Engineer: This site asks a binder to cover aromatic and aliphatic side chains on helices, strands and loops, while accommodating the acidic groups among them. The target is a nucleotidyltransferase domain-containing protein from Clostridium, possibly just one domain of it, and the binder is a nanobody.

Target: MFESFENVYLFGSIINEKRTPNDIDLLLIYKDFSSRLLIDLDKISTIFDQLYGFSFDLTVLSEHEEEESSFIIRLNSNYLKLK

Starting nanobody: QVKLQQSGGGLVQPGGSLRLSCAASESISHFLAMGWYRQAPGNQRELVATINSDGRTIYADSVKGRFTISRDNAKNTVYLQMNNLEPGDTAVYYCNLPTGNRRHLLENYWGQGTQVTVSS

In silico complex, binder last:
């Protein structure tokens, strides 16, 4: 499911223990823009749409886009690296 | 909610050209990619071409060298230039915006479809 992504991060309210989360925030970072990446995203979207009781927010960045935005640095270590 | 408005298409002879357009109702600079799929009667919908936010492209093997995808962020529009068309290119072409950064929902946006017919 995440084979096409170099890195996967879980962040946002689910990491912050001070409140009950109902949103799941994932950061997906890819290197190669390929047809396999698009297939994997469709699979992720399908599987997550079937999960009861959770809302998912996917942020999908290329390595270049993550570097430009400094997205991971701005999380200030408030994340869990899953891949 | 993003709306995708397609234009172009039609009937053309083999060897001819068409240009498809897909305009989004909001800025496309924040989305992963935009592109086209096509579906002929009795077949599964297949990827034709897509372009990402960095300008990198994917083409189906059957259209490489004949089709060119491009985008104009100022107009929130993606274009598919189709040259040297063959009868096998006959299909309904659907503009697609795969899942973007949505806070609560995973959504895949599709245009209304544009018929392309290549016939003598």

Numbering runs sequentially along each chain, with no antibody scheme. Where do the two meet?

Analyst: The structures and outcomes here are all computed, with the interface judged from predictions rather than measurements. The nanobody's CDR2 surrounds target F33, its CDR1 residue L32 rests on target Y30 and V60, and its CDR3 residue L106 lies against target S45, F48, F56 and L58.

Engineer: Every mutation is in the nanobody, and each variant is compared with the working design, initially the starting one. What does N101G in CDR3 do?

Analyst: Predicted affinity holds steady, so it is set aside. Asparagine grazes target L58, and glycine also brushes T59 and V60, without forming any firm contact.

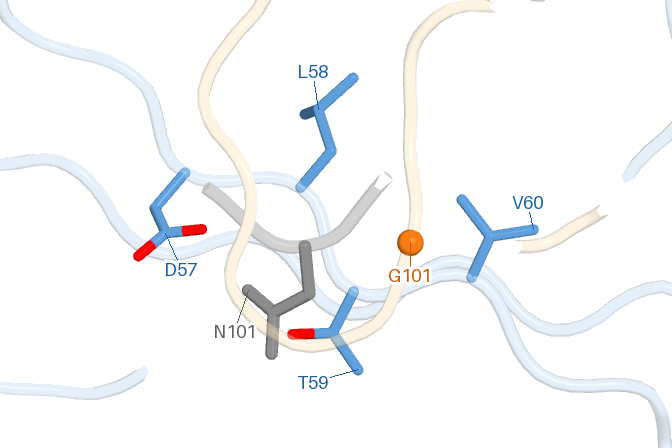
N101G near target D57, L58, T59 and V60, with the old side chain gray, the new one orange and target residues blue. Only one of the repeated predictions is pictured each time, with dashes for its possible hydrogen bonds; the description keeps to bonds found in a majority of the models.

Engineer: What about T50I with S53R, both in CDR2?

Analyst: The variant is expected to bind about as well, and neither is kept. Isoleucine retains threonine's contact with target F33 and adds L38. Arginine replaces serine's hydrogen bond to target E65 with a salt bridge and bonds to the V60 backbone. The added contacts bring no net benefit.

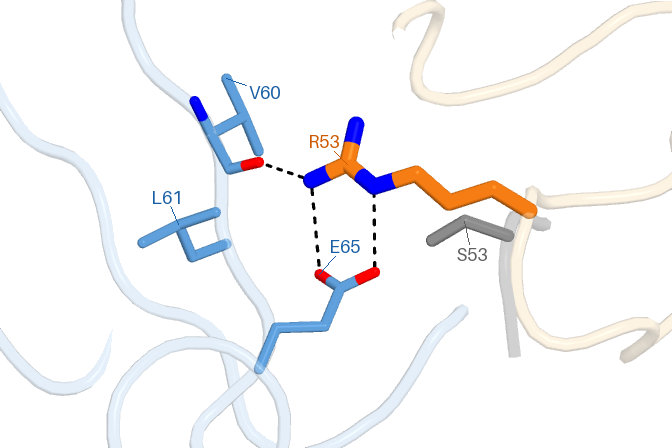
S53R beside target V60, L61 and E65.

Engineer: And L32E in CDR1 with R102Y in CDR3?

Analyst: Predicted affinity falls, and both are dropped. Leucine covers target Y30 and V60, while arginine only skims D57 and L58. The variant has no reliable placement. Putting a charge against that nonpolar patch may be costly, though either mutation could be responsible.

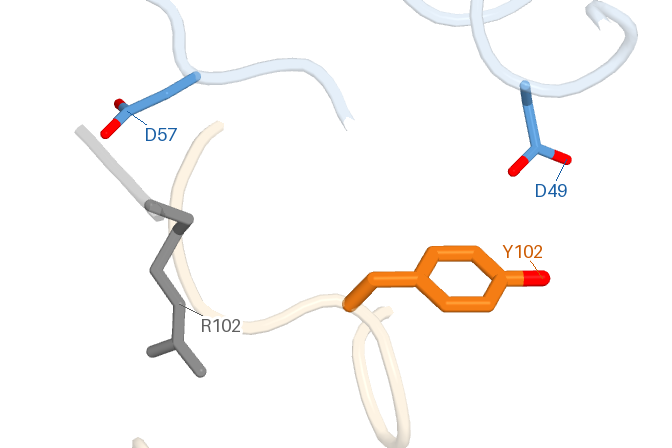
An overlay of R102Y near target D49 and D57.

Engineer: How does G100A fare in CDR3?

Analyst: It is computed to be neutral and is left out. Glycine lightly touches target L58, and alanine also grazes V60. The methyl group seems to fit without burying much.

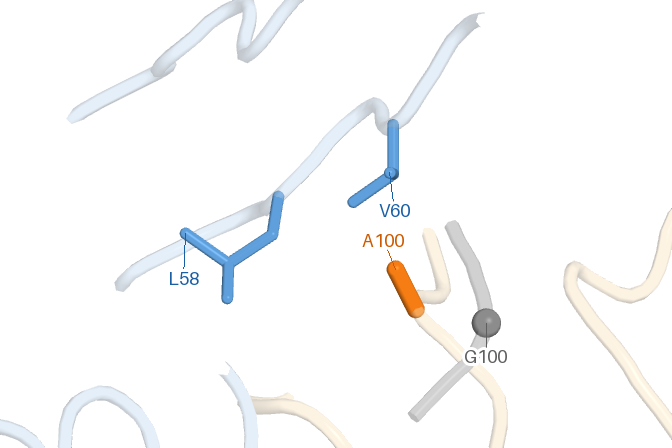
G100A near target L58 and V60.

Engineer: What happens with S53D and I58F in CDR2?

Analyst: This is expected to be a weaker binder, so the working design stands. Serine's hydrogen bond to target E65 and isoleucine's contacts with F33, S34 and L38 give way to an uncertain pose. Aspartate might repel E65, or phenylalanine might crowd its site.

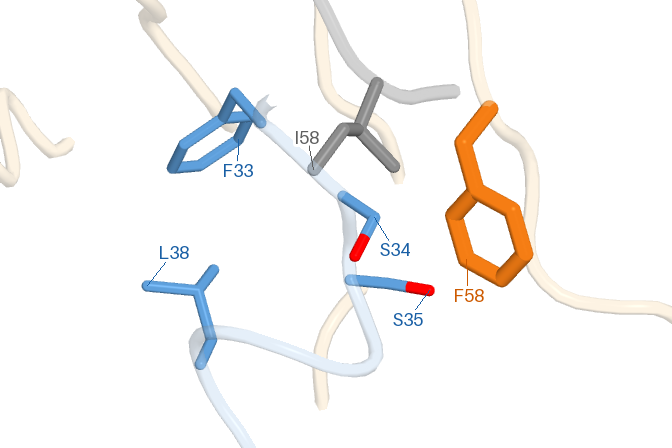
I58F beside target F33, S34, S35 and L38.

Engineer: And I51V with I58P, in the same loop?

Analyst: The pair is computed to be unfavorable and is discarded. Nanobody I51 hardly reaches target F33, whereas I58 sits against it, and the variant has no dependable pose. Proline may distort the backbone, but its effect is not separated from valine's.

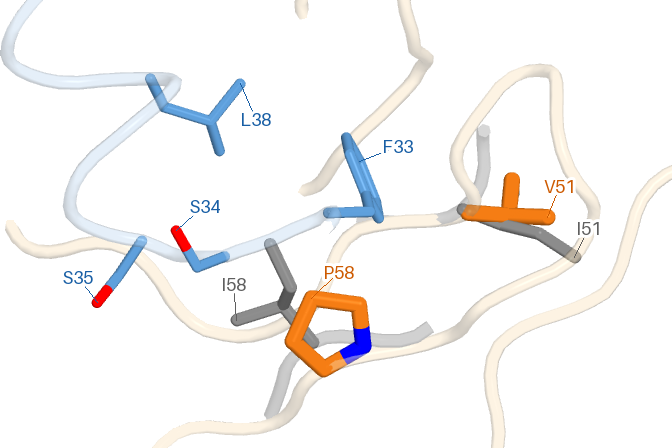
An overlay of I58P and I51V near target F33, S34, S35 and L38.

Engineer: What does H30N do in CDR1?

Analyst: Predicted affinity is essentially unchanged, and it is not adopted. Neither histidine nor asparagine makes lasting contact with the target.

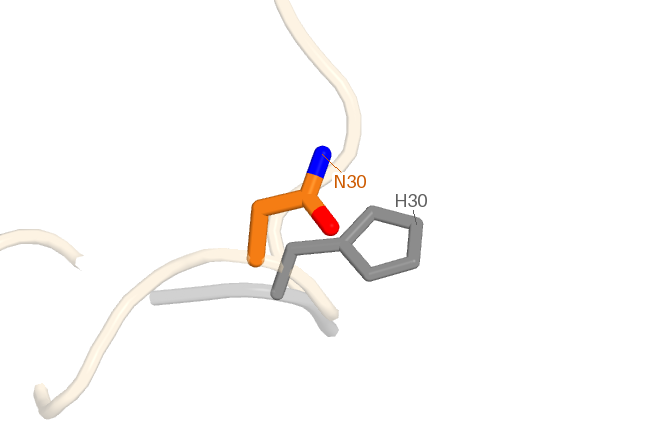
H30N, with no target residue close enough to draw.

Engineer: Suppose H30N and N101G come together?

Analyst: Predicted affinity rises, and both enter the working design. Nanobody N30 still has no steady partner, and G101 only brushes target L58, T59 and V60. Elsewhere, nanobody P98 meets target L38 and H104 hydrogen-bonds to target T59, while L106 leaves target S45. Each mutation is neutral alone, so together they may let the loops settle differently.

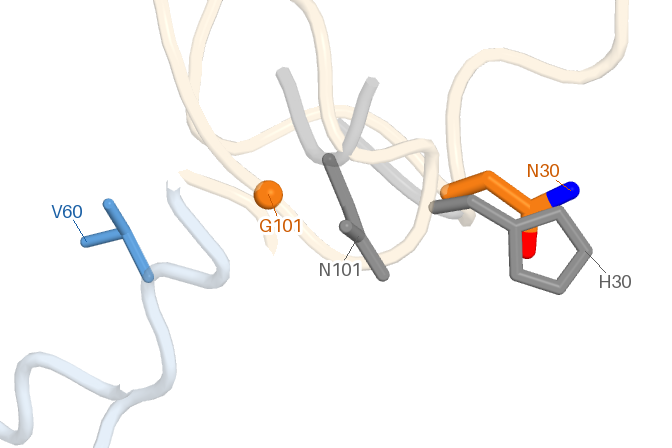
An overlay of N101G and H30N, with target V60.

Engineer: What about L32F in CDR1 with N52K in CDR2?

Analyst: The variant is far less likely to bind, by the model, and is rejected. It cannot be placed with confidence. Leucine lies on target Y30 and V60, and asparagine hydrogen-bonds to Y30 while touching F33. Either larger replacement could crowd this region.

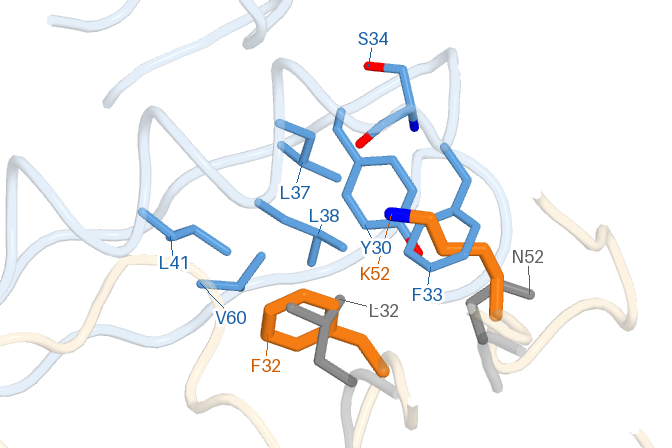
An overlay of L32F and N52K near target Y30, F33, L38 and V60.

Engineer: And I28V in CDR1 with L105G in CDR3?

Analyst: A stronger binder is expected, and both carry forward. Neither old side chain has a steady target contact, nor does valine, but glycine's backbone hydrogen-bonds to target D57. Nanobody L106 gains contacts with target F48, D49 and L58, while H104 loses target T59 and N108 loses target D42. Glycine may let CDR3 reseat, though valine's share is unknown.

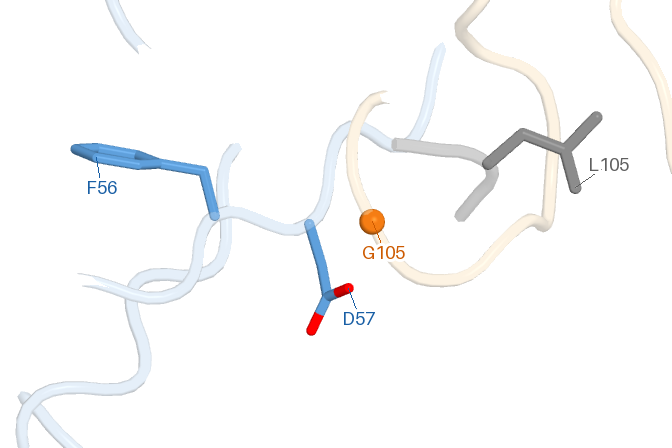
An overlay of L105G beside target F56 and D57.

Engineer: How about I51L with N52K in CDR2?

Analyst: Predicted affinity falls sharply, so neither stays. Isoleucine's glancing contact with target F33 and asparagine's bond to Y30 give way to an unresolved pose. Both variants carrying N52K fare badly, suggesting that a long, positive side chain fits poorly here, although it never appears alone.

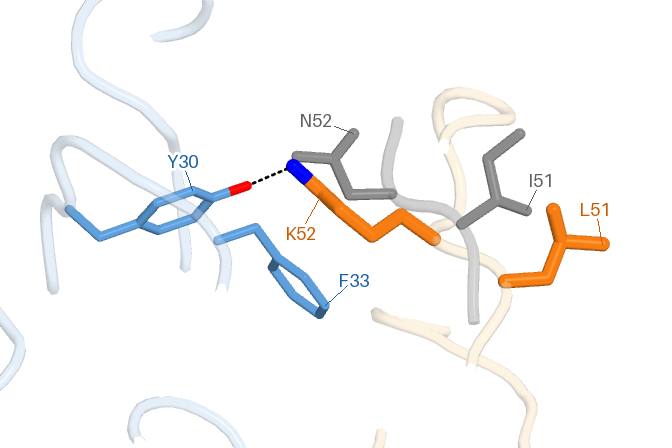
N52K and I51L near target Y30 and F33.

Engineer: What of L32K in CDR1 with R103L in CDR3?

Analyst: They are computed to be strongly unfavorable and are dropped. No trustworthy pose emerges. Arginine only grazes target D57, while leucine covers Y30 and V60, so a charge at nanobody position 32 is again a suspect, without being isolated.

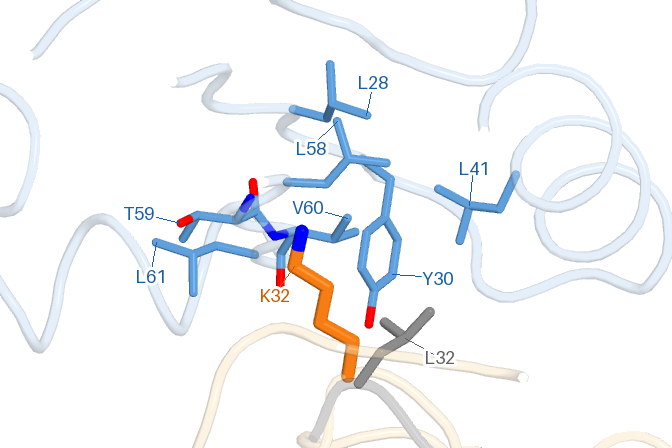
An overlay of L32K near target Y30, L41, L58 and V60.

Engineer: What does P98L do in CDR3?

Analyst: The model makes this variant more likely to bind, and it becomes the working design. Proline rests on target L38, whereas leucine merely skims L38 and L41, so local packing does not explain it. The pose shifts, which may: nanobody N30 now touches target T59 and bonds to the V60 backbone, and I58 gains target L38. Meanwhile, nanobody L32 loses target Y30, G105 loses target D57, and L106 loses target F48.

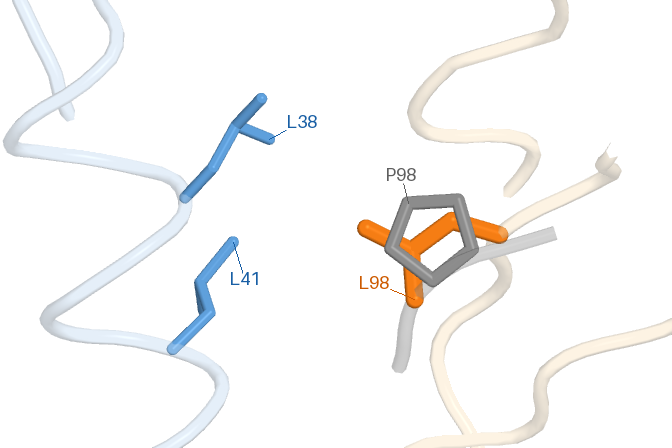
P98L beside target L38 and L41.

Engineer: And R56Q in CDR2?

Analyst: Predicted affinity stays level, and arginine remains. Glutamine keeps the contact with target F33 but loses the hydrogen bond to the K31 backbone, and nanobody N30 loses its contacts. These appear dispensable in this variant.

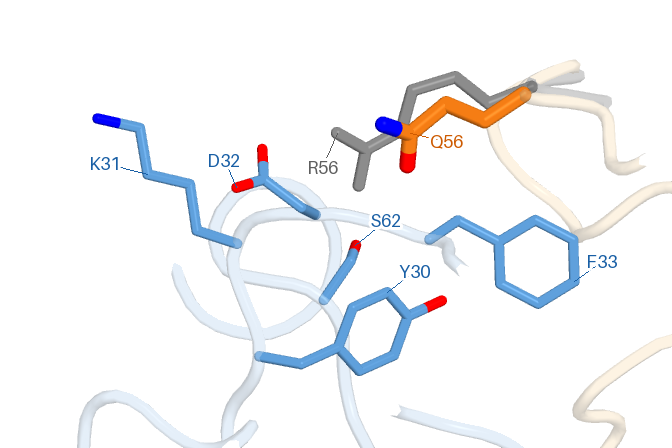
R56Q near target Y30, K31, D32, F33 and S62.

Engineer: What happens with L32I in CDR1?

Analyst: It is computed to be favorable and is kept. Both isomers sit on target V60. Nanobody S53 gains packing against target E65, while H104 loses it against target D49. Isoleucine's branching may fit better, though the contacts do not show why.

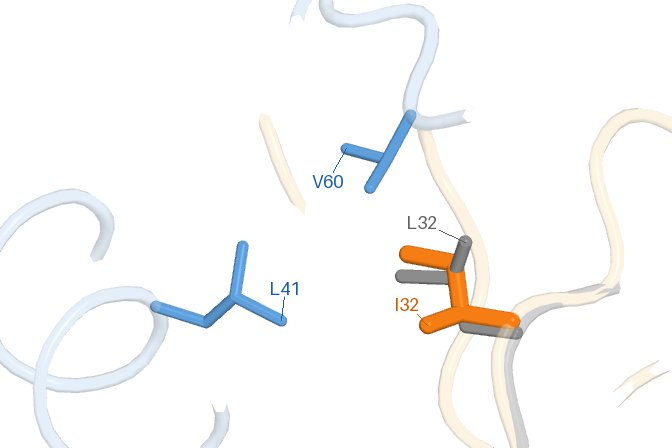
L32I beside target L41 and V60.

Engineer: And S53H in CDR2 with R103H in CDR3?

Analyst: Expected binding is about the same, so neither is retained. Histidine 53 bonds to target E65 as serine does. Histidine 103 preserves arginine's hydrogen bonds to target S55, F56 and D57, which come from the nanobody's backbone and so plausibly tolerate the swap.

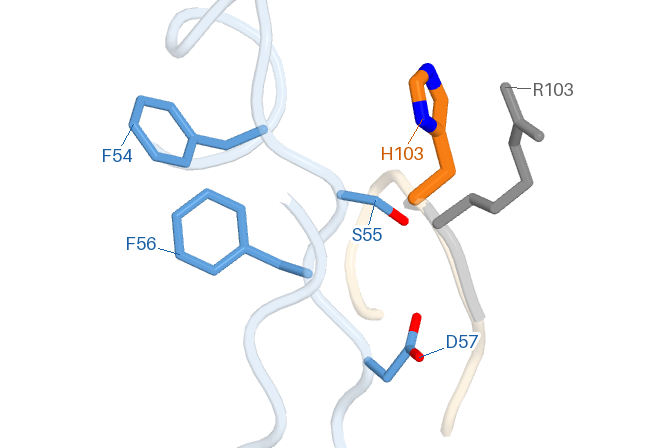
R103H alongside target F54, S55, F56 and D57.

Engineer: What about N52D in CDR2 with G105P in CDR3?

Analyst: Predicted affinity rises, and both are adopted. Aspartate keeps asparagine's bond to target Y30 and contact with F33. Glycine's backbone bond to target F56 gives way to one with L58, and proline's ring nestles against S45, F48, D49, F56 and L58. Nanobody H104 regains target D49, while N30, R102 and R103 each lose a contact. Filling that largely nonpolar patch is a plausible cause, but aspartate may contribute.

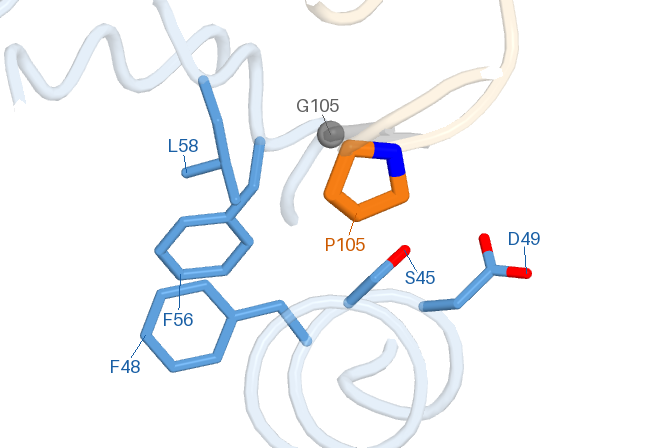
G105P against target S45, F48, D49, F56 and L58.

Engineer: Which design comes out best overall?

Analyst: This one, expected to be a much stronger binder than the start, with a confidently predicted interface. Relative to the start, it carries I28V, H30N, L32I, N52D, P98L, N101G and L105P.

Final nanobody: QVKLQQSGGGLVQPGGSLRLSCAASESVSNFIAMGWYRQAPGNQRELVATIDSDGRTIYADSVKGRFTISRDNAKNTVYLQMNNLEPGDTAVYYCNLLTGGRRHPLENYWGQGTQVTVSS

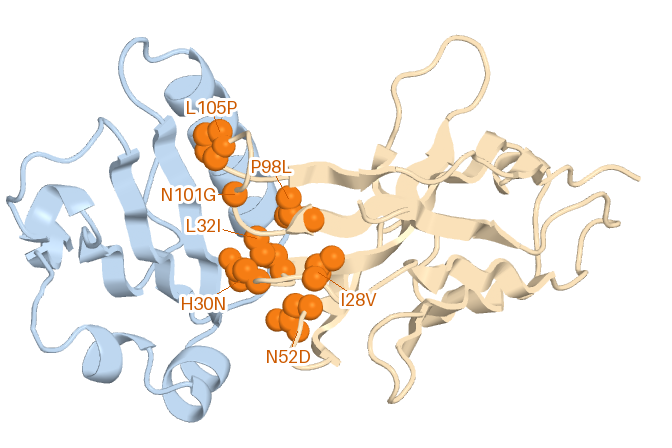
The final complex, with the target pale blue, the nanobody pale orange and side chains that differ from the start as orange spheres.

Engineer: So what does this target want from a binder?

Analyst: The predictions favor nonpolar cover edged with hydrogen bonds. Target F33 is surrounded by nanobody A33, T50, D52, R56 and I58, and target V60 suits an aliphatic residue at nanobody position 32, preferably isoleucine. Position 52 does well with a short polar side chain bonding to target Y30, and position 53 with a hydrogen-bond donor for target E65. In CDR3, P105 and L106 cover the patch around target S45, F48, F56 and L58, with the backbones of G101 and P105 bonding to that target's L58.

The predictions argue against charge or an aromatic ring at nanobody position 32, lysine at 52, aspartate at 53, and phenylalanine or proline at 58, though each warning comes from paired mutations.